How does an antibody hold a largely helical surface where greasy leucine, isoleucine and valine side chains lie among charged and polar ones? It has to cover the hydrocarbon without stranding the polar groups, which give up water when they are buried. That was the problem posed by this site on a phage tail protein from Pseudomonas.

The target sequence: MSEHVFSPGELAFYLVELKDQYESAASWPVDGVAITAERYAQVRAEESQGRVLCADSNGQPITVERPPLSIEQLSVIERAWRDEQLAATDSLVARHRDEQEIGQTTLSAEQYLALQVYRRALRSWPQAEVFPEVVARPAAPPWLAEQIQ

The starting antibody Fv: VH: EVQLQESGPSLVKPSQTLSLTCSVTGDSISSGKWSWIRKFPGNKLEYMGYISSFGNTYYHPSLKSRISITRDTSKNQHYLQLSSVTTEDTATYYCANHLRGYWGEGTLVTVSA VL: DIVLTQSPATLSVTPGDSVSLSCRASQSVDNKFHWYQQKSHESPRLLIKYYFYLDSGIPSRFSGSGSGTDFTLSINSVETEDFGMYFCQQYRGGLFTFGGGTKLEIK

Predicted complex (target, then binder):
Amino acid sequence: MSEHVFSPGELAFYLVELKDQYESAASWPVDGVAITAERYAQVRAEESQGRVLCADSNGQPITVERPPLSIEQLSVIERAWRDEQLAATDSLVARHRDEQEIGQTTLSAEQYLALQVYRRALRSWPQAEVFPEVVARPAAPPWLAEQIQ
Amino acid sequence: EVQLQESGPSLVKPSQTLSLTCSVTGDSISSGKWSWIRKFPGNKLEYMGYISSFGNTYYHPSLKSRISITRDTSKNQHYLQLSSVTTEDTATYYCANHLRGYWGEGTLVTVSA
Amino acid sequence: DIVLTQSPATLSVTPGDSVSLSCRASQSVDNKFHWYQQKSHESPRLLIKYYFYLDSGIPSRFSGSGSGTDFTLSINSVETEDFGMYFCQQYRGGLFTFGGGTKLEIK
């Protein structure tokens, strides 16, 4: 007896040991198909890697690749990424300005200029022609990771 | 694999300072925001505050007069101090980088006479 | 401060039911909104980023939607491992707050 039944209509797994509870709630799947423990484990592993649960023509569980995000969804993600990069560097700007008053800056003038160029590119990212393509994100100065780590 | 582990006393008397340590392995606390979050009896979560990669801190306004979050990057640890505790500070305390999805297992701290 | 109000406080269901959990913000939080799950004796687990985007390893039965101030976490056909607490969280403007939580429990 397999531990699980799969409903291809609901795209869901049901525990056989809880069948009485499902039936009491009138929620045991009428389209349920038996699945092997090996099939169940494989599908769960594939889901954990980001694949999407589906049913094949025999009602058995399979997975497919997640559909691509829409441009609107990608834009939300890329605006959030941009905002996070600006927030992560706000304190560098504030520190540099404070340090200039005492003549002892952690960032060189060249580094600070590169930081400001990067931040301007970040502010403009949503208006870039290639937005929201991840590979086209403004490039951070190489040294920046050491400063915000 | 990133692991966070809270440590410190499980029992603190009222009016004392609660002190907790978060030890991080598998990632550097020199990057990102490292925070403390607590869960009260009754399953309510409160974000307490964080320390940034530059040592800047942000604290929940209700705790601002009593909280201190610090770090030691050479030990890869960050710390919580909460002064003047009362029984209402009894909670499970978590260290986290919740935006990256990293959480410690939590440590229950009871404040009782 | 931005207040997140979750409803219902408790939702009792039988495994296999489909459910929706609500979170309402006192003002717009844009895309700075996440959903967390916390099971008994476990740490919180990030489920959904940016109100819609499933975190890595989260099963497809979870989905998130919303706009402006109203957000919904949906679970299509609840499984026994899904019971526990669900929290919404926002971080607009650097202020981090959680909702009061919804307890999903077996009927």

All structures and binding effects here were computed, not measured, and the predictions may be mistaken. HC and LC mark the antibody's heavy and light chains, each numbered sequentially.

At the start, HC CDR-H1 and CDR-H2 met the target's C-terminal end, LC CDR-L1 and CDR-L2 lay along the target helix bearing V76, I77 and A80, and the LC framework reached the target's N-terminal region. Each design was made from the best one so far, the baseline, and compared with it.

## Design 1: HC 30 and 31

HC S30T and HC S31R together left predicted binding about the same. In CDR-H1, the arginine kept the serine's contact with target Q149 and added a hydrogen bond to it, while HC 30 stayed marginal. A hydrogen bond at the target's very end may compete poorly with water. The starting design remained the baseline.

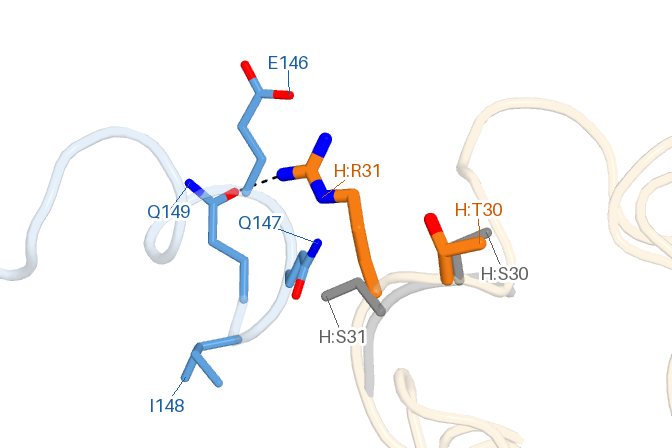
HC S31R and S30T near target E146 to Q149, with old side chains gray, new ones orange and target residues blue. These views use one predicted model apiece and draw its polar contacts as dashes; some don't hold up in repeat predictions, and the text doesn't count them.

## Design 2: HC 31 and LC 52

HC S31H with LC F52H was predicted to impair binding severely. The complex could not be placed reliably, so only the old contacts offered clues. LC F52, in CDR-L2, had rested against target Q73, V76 and I77, and a smaller, more polar histidine plausibly suited that greasy patch less well. HC S31H may also have contributed, and both were dropped.

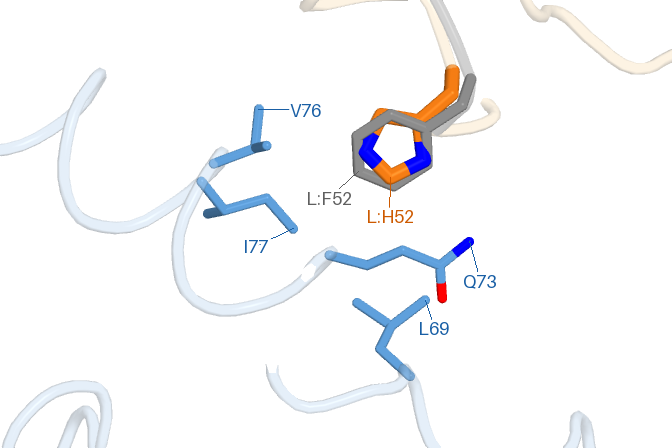
LC F52H laid onto the earlier pose, beside target L69, Q73, V76 and I77.

## Design 3: HC 31, LC 53 and 54

For HC S31T, LC Y53P and LC L54M, the predicted effect was strongly negative. Again no trustworthy arrangement emerged. LC Y53 had covered target L69 and I77, whereas LC L54 only grazed target R66. Proline removes the ring and constrains the backbone, so it may have distorted CDR-L2. None was kept.

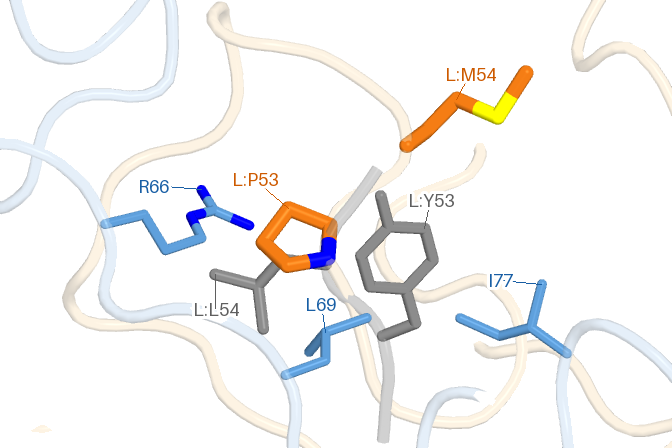
LC Y53P and L54M laid onto the earlier pose, near target R66, L69 and I77.

## Design 4: HC 52 and 54, LC 31

HC S52N, HC F54I and LC N31G were predicted to improve binding, and became part of the baseline. In CDR-H2, HC F54 had touched target L92, Q147 and I148; the isoleucine settled against target S91 instead. HC 52 had no steady partner before or after, and LC G31 gave up the asparagine's hydrogen bond to the backbone of target V76. These contacts, mostly losses, did not explain the gain.

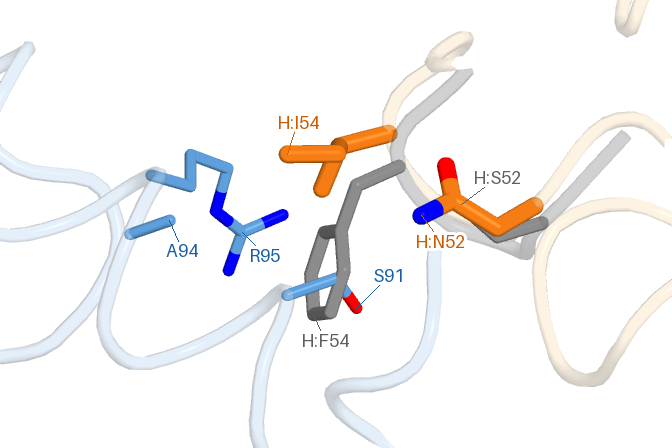
HC F54I and S52N near target S91, A94 and R95, with the old binder laid onto the new pose.

## Design 5: HC 30, LC 52 and 54

Combining HC S30W, LC F52I and LC L54Q had a large negative predicted effect. The model found no dependable binding geometry. LC F52 had by now spanned target L69, Q73, V76 and I77, and isoleucine, though hydrophobic, lacks its broad flat face. The bulky tryptophan or the polar glutamine, both at fringe positions, could also have hurt. The baseline stood.

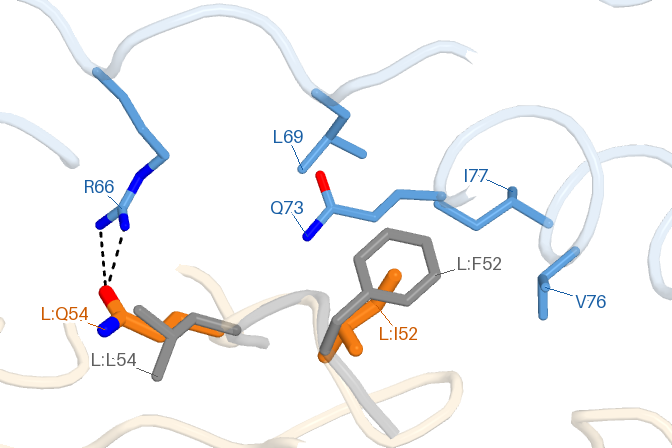
LC F52I and L54Q near target R66, L69, Q73, V76 and I77.

## Design 6: HC 53, LC 52 and 54

HC S53I, LC F52D and LC L54I were predicted to impair binding sharply, and were discarded. With the docking uncertain, no new contacts could be read. HC S53 had lacked a steady partner and LC L54 was peripheral, so suspicion fell on the aspartate, which would put a charge where a ring had covered hydrocarbon.

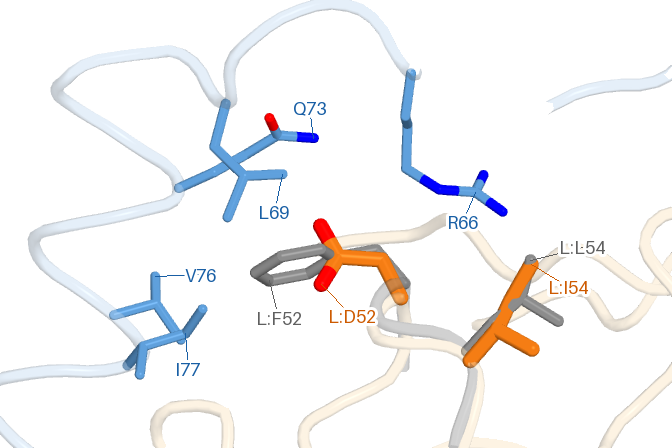
LC F52D and L54I laid onto the earlier pose, near target R66, L69, Q73, V76 and I77.

## Design 7: HC 31 and LC 53

With HC S31Y and LC Y53L, the predicted effect was positive, and both entered the baseline. HC 31 went from brushing target I148 to brushing E146 and Q149. The LC leucine kept the tyrosine's contact with target L69, so an aliphatic side chain apparently sufficed there. Such small differences did not reveal which substitution helped.

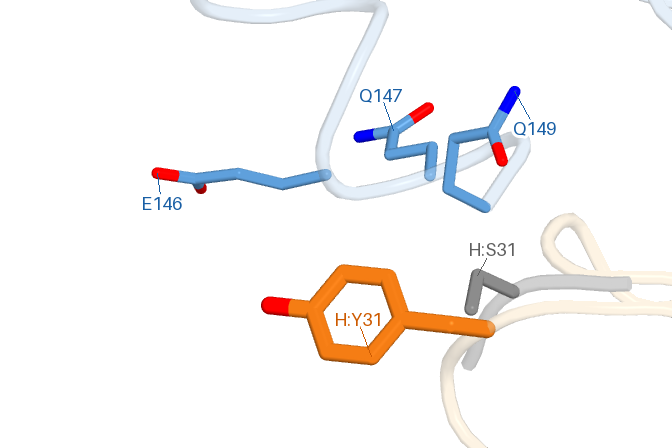
HC S31Y near target E146, Q147 and Q149, with the old binder laid onto the new pose.

## Design 8: HC 33 and LC 31

HC K33F plus LC G31Y made little difference to predicted binding. Where glycine had hardly reached target V76, the tyrosine lay against V76, R79 and A80 and hydrogen-bonded to D83. HC 33 stayed out of steady contact. But the pose shifted and LC K32 lost its contact with target A80, so gains and losses may have cancelled. Neither substitution was retained.

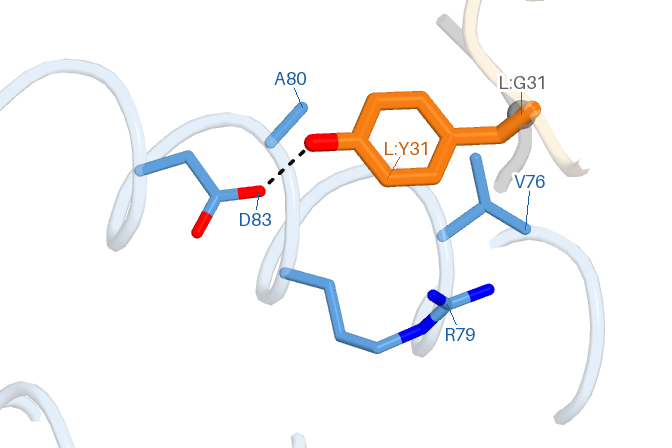
LC G31Y beside target V76, R79, A80 and D83.

## Design 9: HC 32, LC 50 and 52

The predicted effect of HC G32Y, LC Y50F and LC F52Y was heavily negative. No reliable complex was obtained. The LC changes only removed a hydroxyl from the ring over target I77 and A80 and added one to the ring over L69 and V76. That patch may be exacting, or replacing HC G32, which had no steady contact, may have strained CDR-H1. The baseline was unchanged.

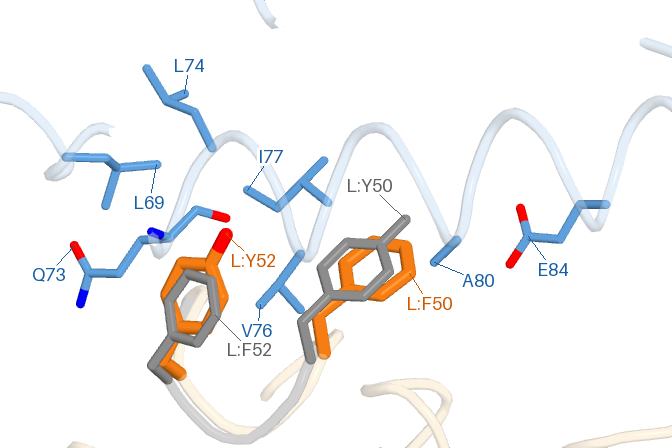
LC F52Y and Y50F laid onto the earlier pose, near target L69, Q73, V76, I77 and A80.

## Design 10: HC 31, 52 and 54

HC Y31S, HC N52S and HC I54L were neutral overall for predicted binding. The restored HC S31 met target Q149. HC 52 lost a hydrogen bond that the baseline had by then formed to target S91, and the leucine touched S91 but no longer L92. These positions seemed fairly forgiving, although the baseline kept its residues.

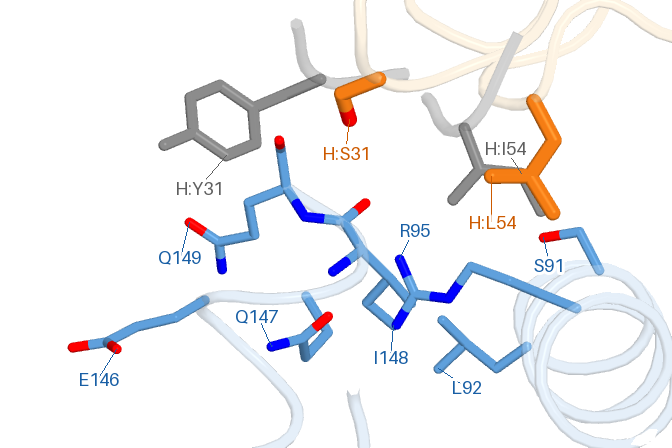
HC I54L and Y31S near target S91, L92, R95 and E146 to Q149.

## Design 11: HC 53 and 56, LC 91

HC S53R, HC N56T and LC Y91I were predicted to impair binding greatly, and were set aside. The arginine reached target I148, where serine had only skimmed Q147, and HC 56 stayed loosely near target S91. In CDR-L3, LC Y91 had hydrogen-bonded to target E84; isoleucine has no hydroxyl and made no steady contact. That loss was a plausible cause, though LC S60 also lost a hydrogen bond to target E47.

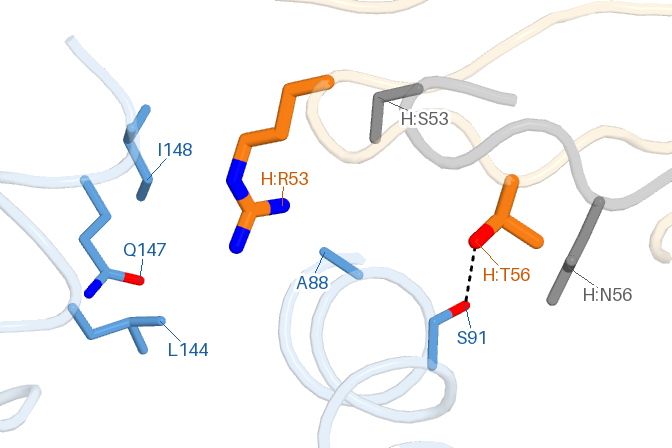
HC S53R and N56T near target A88, S91, L144, Q147 and I148.

## Design 12: HC 53 and 56

Predicted binding held level with HC S53H and HC N56L. Both turned glancing contacts into closer ones, histidine with target I148 and leucine with target S91. Simply adding contact here was apparently not enough, and neither was carried forward.

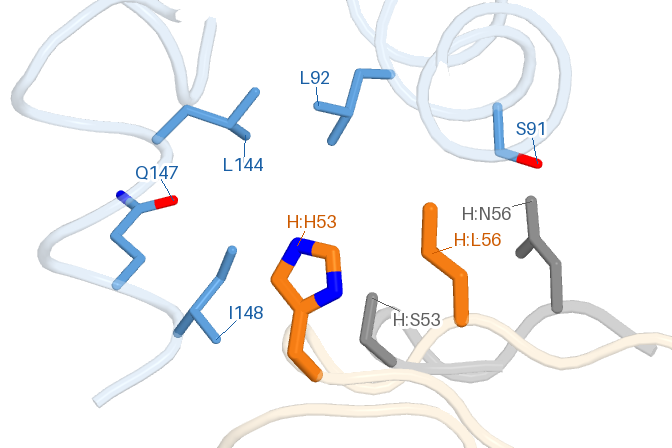
HC S53H and N56L near target S91, L92, L144, Q147 and I148.

## Design 13: HC 53, 56 and 99

HC S53Y, HC N56S and HC L99N had a positive predicted effect and gave a new baseline. The tyrosine lay across target L92, Q147 and I148 and hydrogen-bonded to the backbone of A88, using both ring and hydroxyl to bridge two target segments. HC G32 also gained a backbone-to-backbone hydrogen bond with target Q147. HC S56 remained marginal, and HC N99, in CDR-H3, newly grazed target I148 and Q149. The tyrosine seemed the likeliest contributor, but was never tested alone.

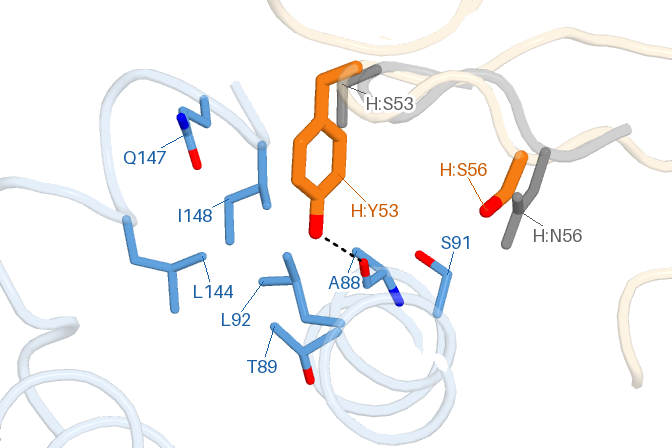
HC S53Y and N56S near target A88, S91, L92, Q147 and I148.

## Design 14: HC 31 and LC 91

HC Y31Q with LC Y91I was predicted to impair binding. HC Y31 had now been resting on target E146 and Q147, and LC Y91 on target E84; neither replacement held a steady contact. The hydrogen bonds from HC G32, N52 and Y53 disappeared too, suggesting that the tyrosines helped seat the wider interface. Both tyrosines stayed.

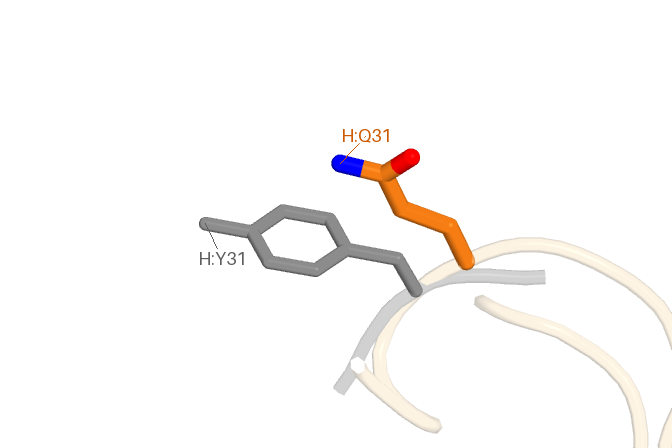
HC Y31Q, with the old binder laid onto the new pose and no target residue close enough to draw.

## Design 15: HC 100 and LC 53

For HC R100Y and LC L53I, the predicted effect was steeply negative. HC 100 lost a faint contact with target Q149. The isoleucine kept target L69 and added I77, but neighbouring LC F52 lost L69. Branching close to the backbone may have displaced that ring, though the contacts hardly explained so large a drop. The pair was rejected.

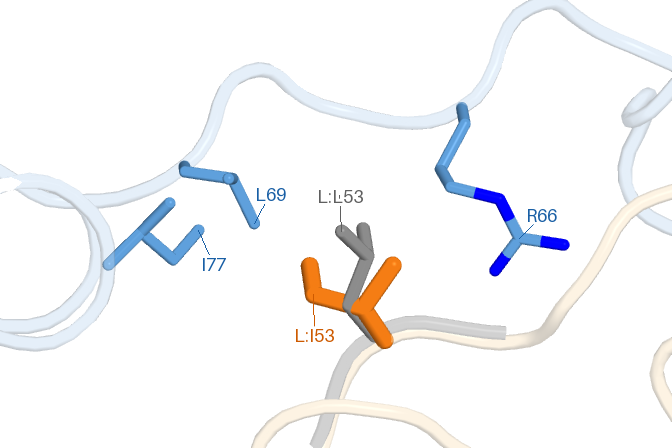
LC L53I near target R66, L69 and I77.

## Design 16: HC 32 and 99

HC G32N and HC N99L produced no clear change in predicted binding. The backbone hydrogen bond from HC 32 to target Q147 survived, as it needs no particular side chain. Restoring HC L99 removed only light contacts with target I148 and Q149, suggesting that the asparagine was dispensable. The baseline stayed.

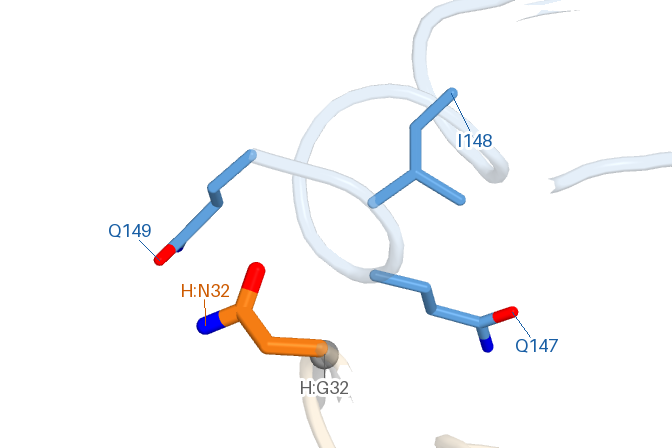
HC G32N beside target Q147, I148 and Q149.

## What the target asked for

The best overall was design 13, predicted to bind far better than the start, with a confidently modelled interface. It carried HC S31Y, S52N, S53Y, F54I, N56S and L99N, with LC N31G and Y53L.

Its sequence: VH: EVQLQESGPSLVKPSQTLSLTCSVTGDSISYGKWSWIRKFPGNKLEYMGYINYIGSTYYHPSLKSRISITRDTSKNQHYLQLSSVTTEDTATYYCANHNRGYWGEGTLVTVSA VL: DIVLTQSPATLSVTPGDSVSLSCRASQSVDGKFHWYQQKSHESPRLLIKYYFLLDSGIPSRFSGSGSGTDFTLSINSVETEDFGMYFCQQYRGGLFTFGGGTKLEIK

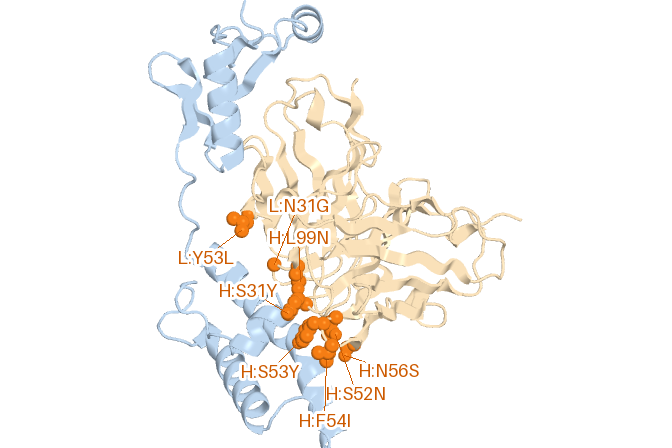
The final complex, target pale blue and binder pale orange, with side chains that differ from the start as orange spheres.

The predictions favored hydrophobic cover for target L69, V76, I77 and A80, supplied by LC Y50, F52 and L53. Every design that replaced LC F52 fared far worse, though always alongside other substitutions. The nearby acids had polar partners: LC K32 formed a salt bridge with target D83, and LC Y91 a hydrogen bond with E84. Both designs lacking that tyrosine lost ground.

Around target A88, L92, Q147 and I148, the predictions favored a ring with a hydrogen-bonding tip, HC Y53, flanked by HC Y31, aliphatic HC I54 and a backbone hydrogen bond from HC 32. The unvaried LC framework also contributed, with S60 bonding to target E47, N76 to the backbone of E10 and L11, and E79 pairing with R44.

What the predictions argued against was disturbing CDR-L2, especially with charge, proline or the loss of the LC F52 ring, and assuming that extra contacts must mean tighter binding.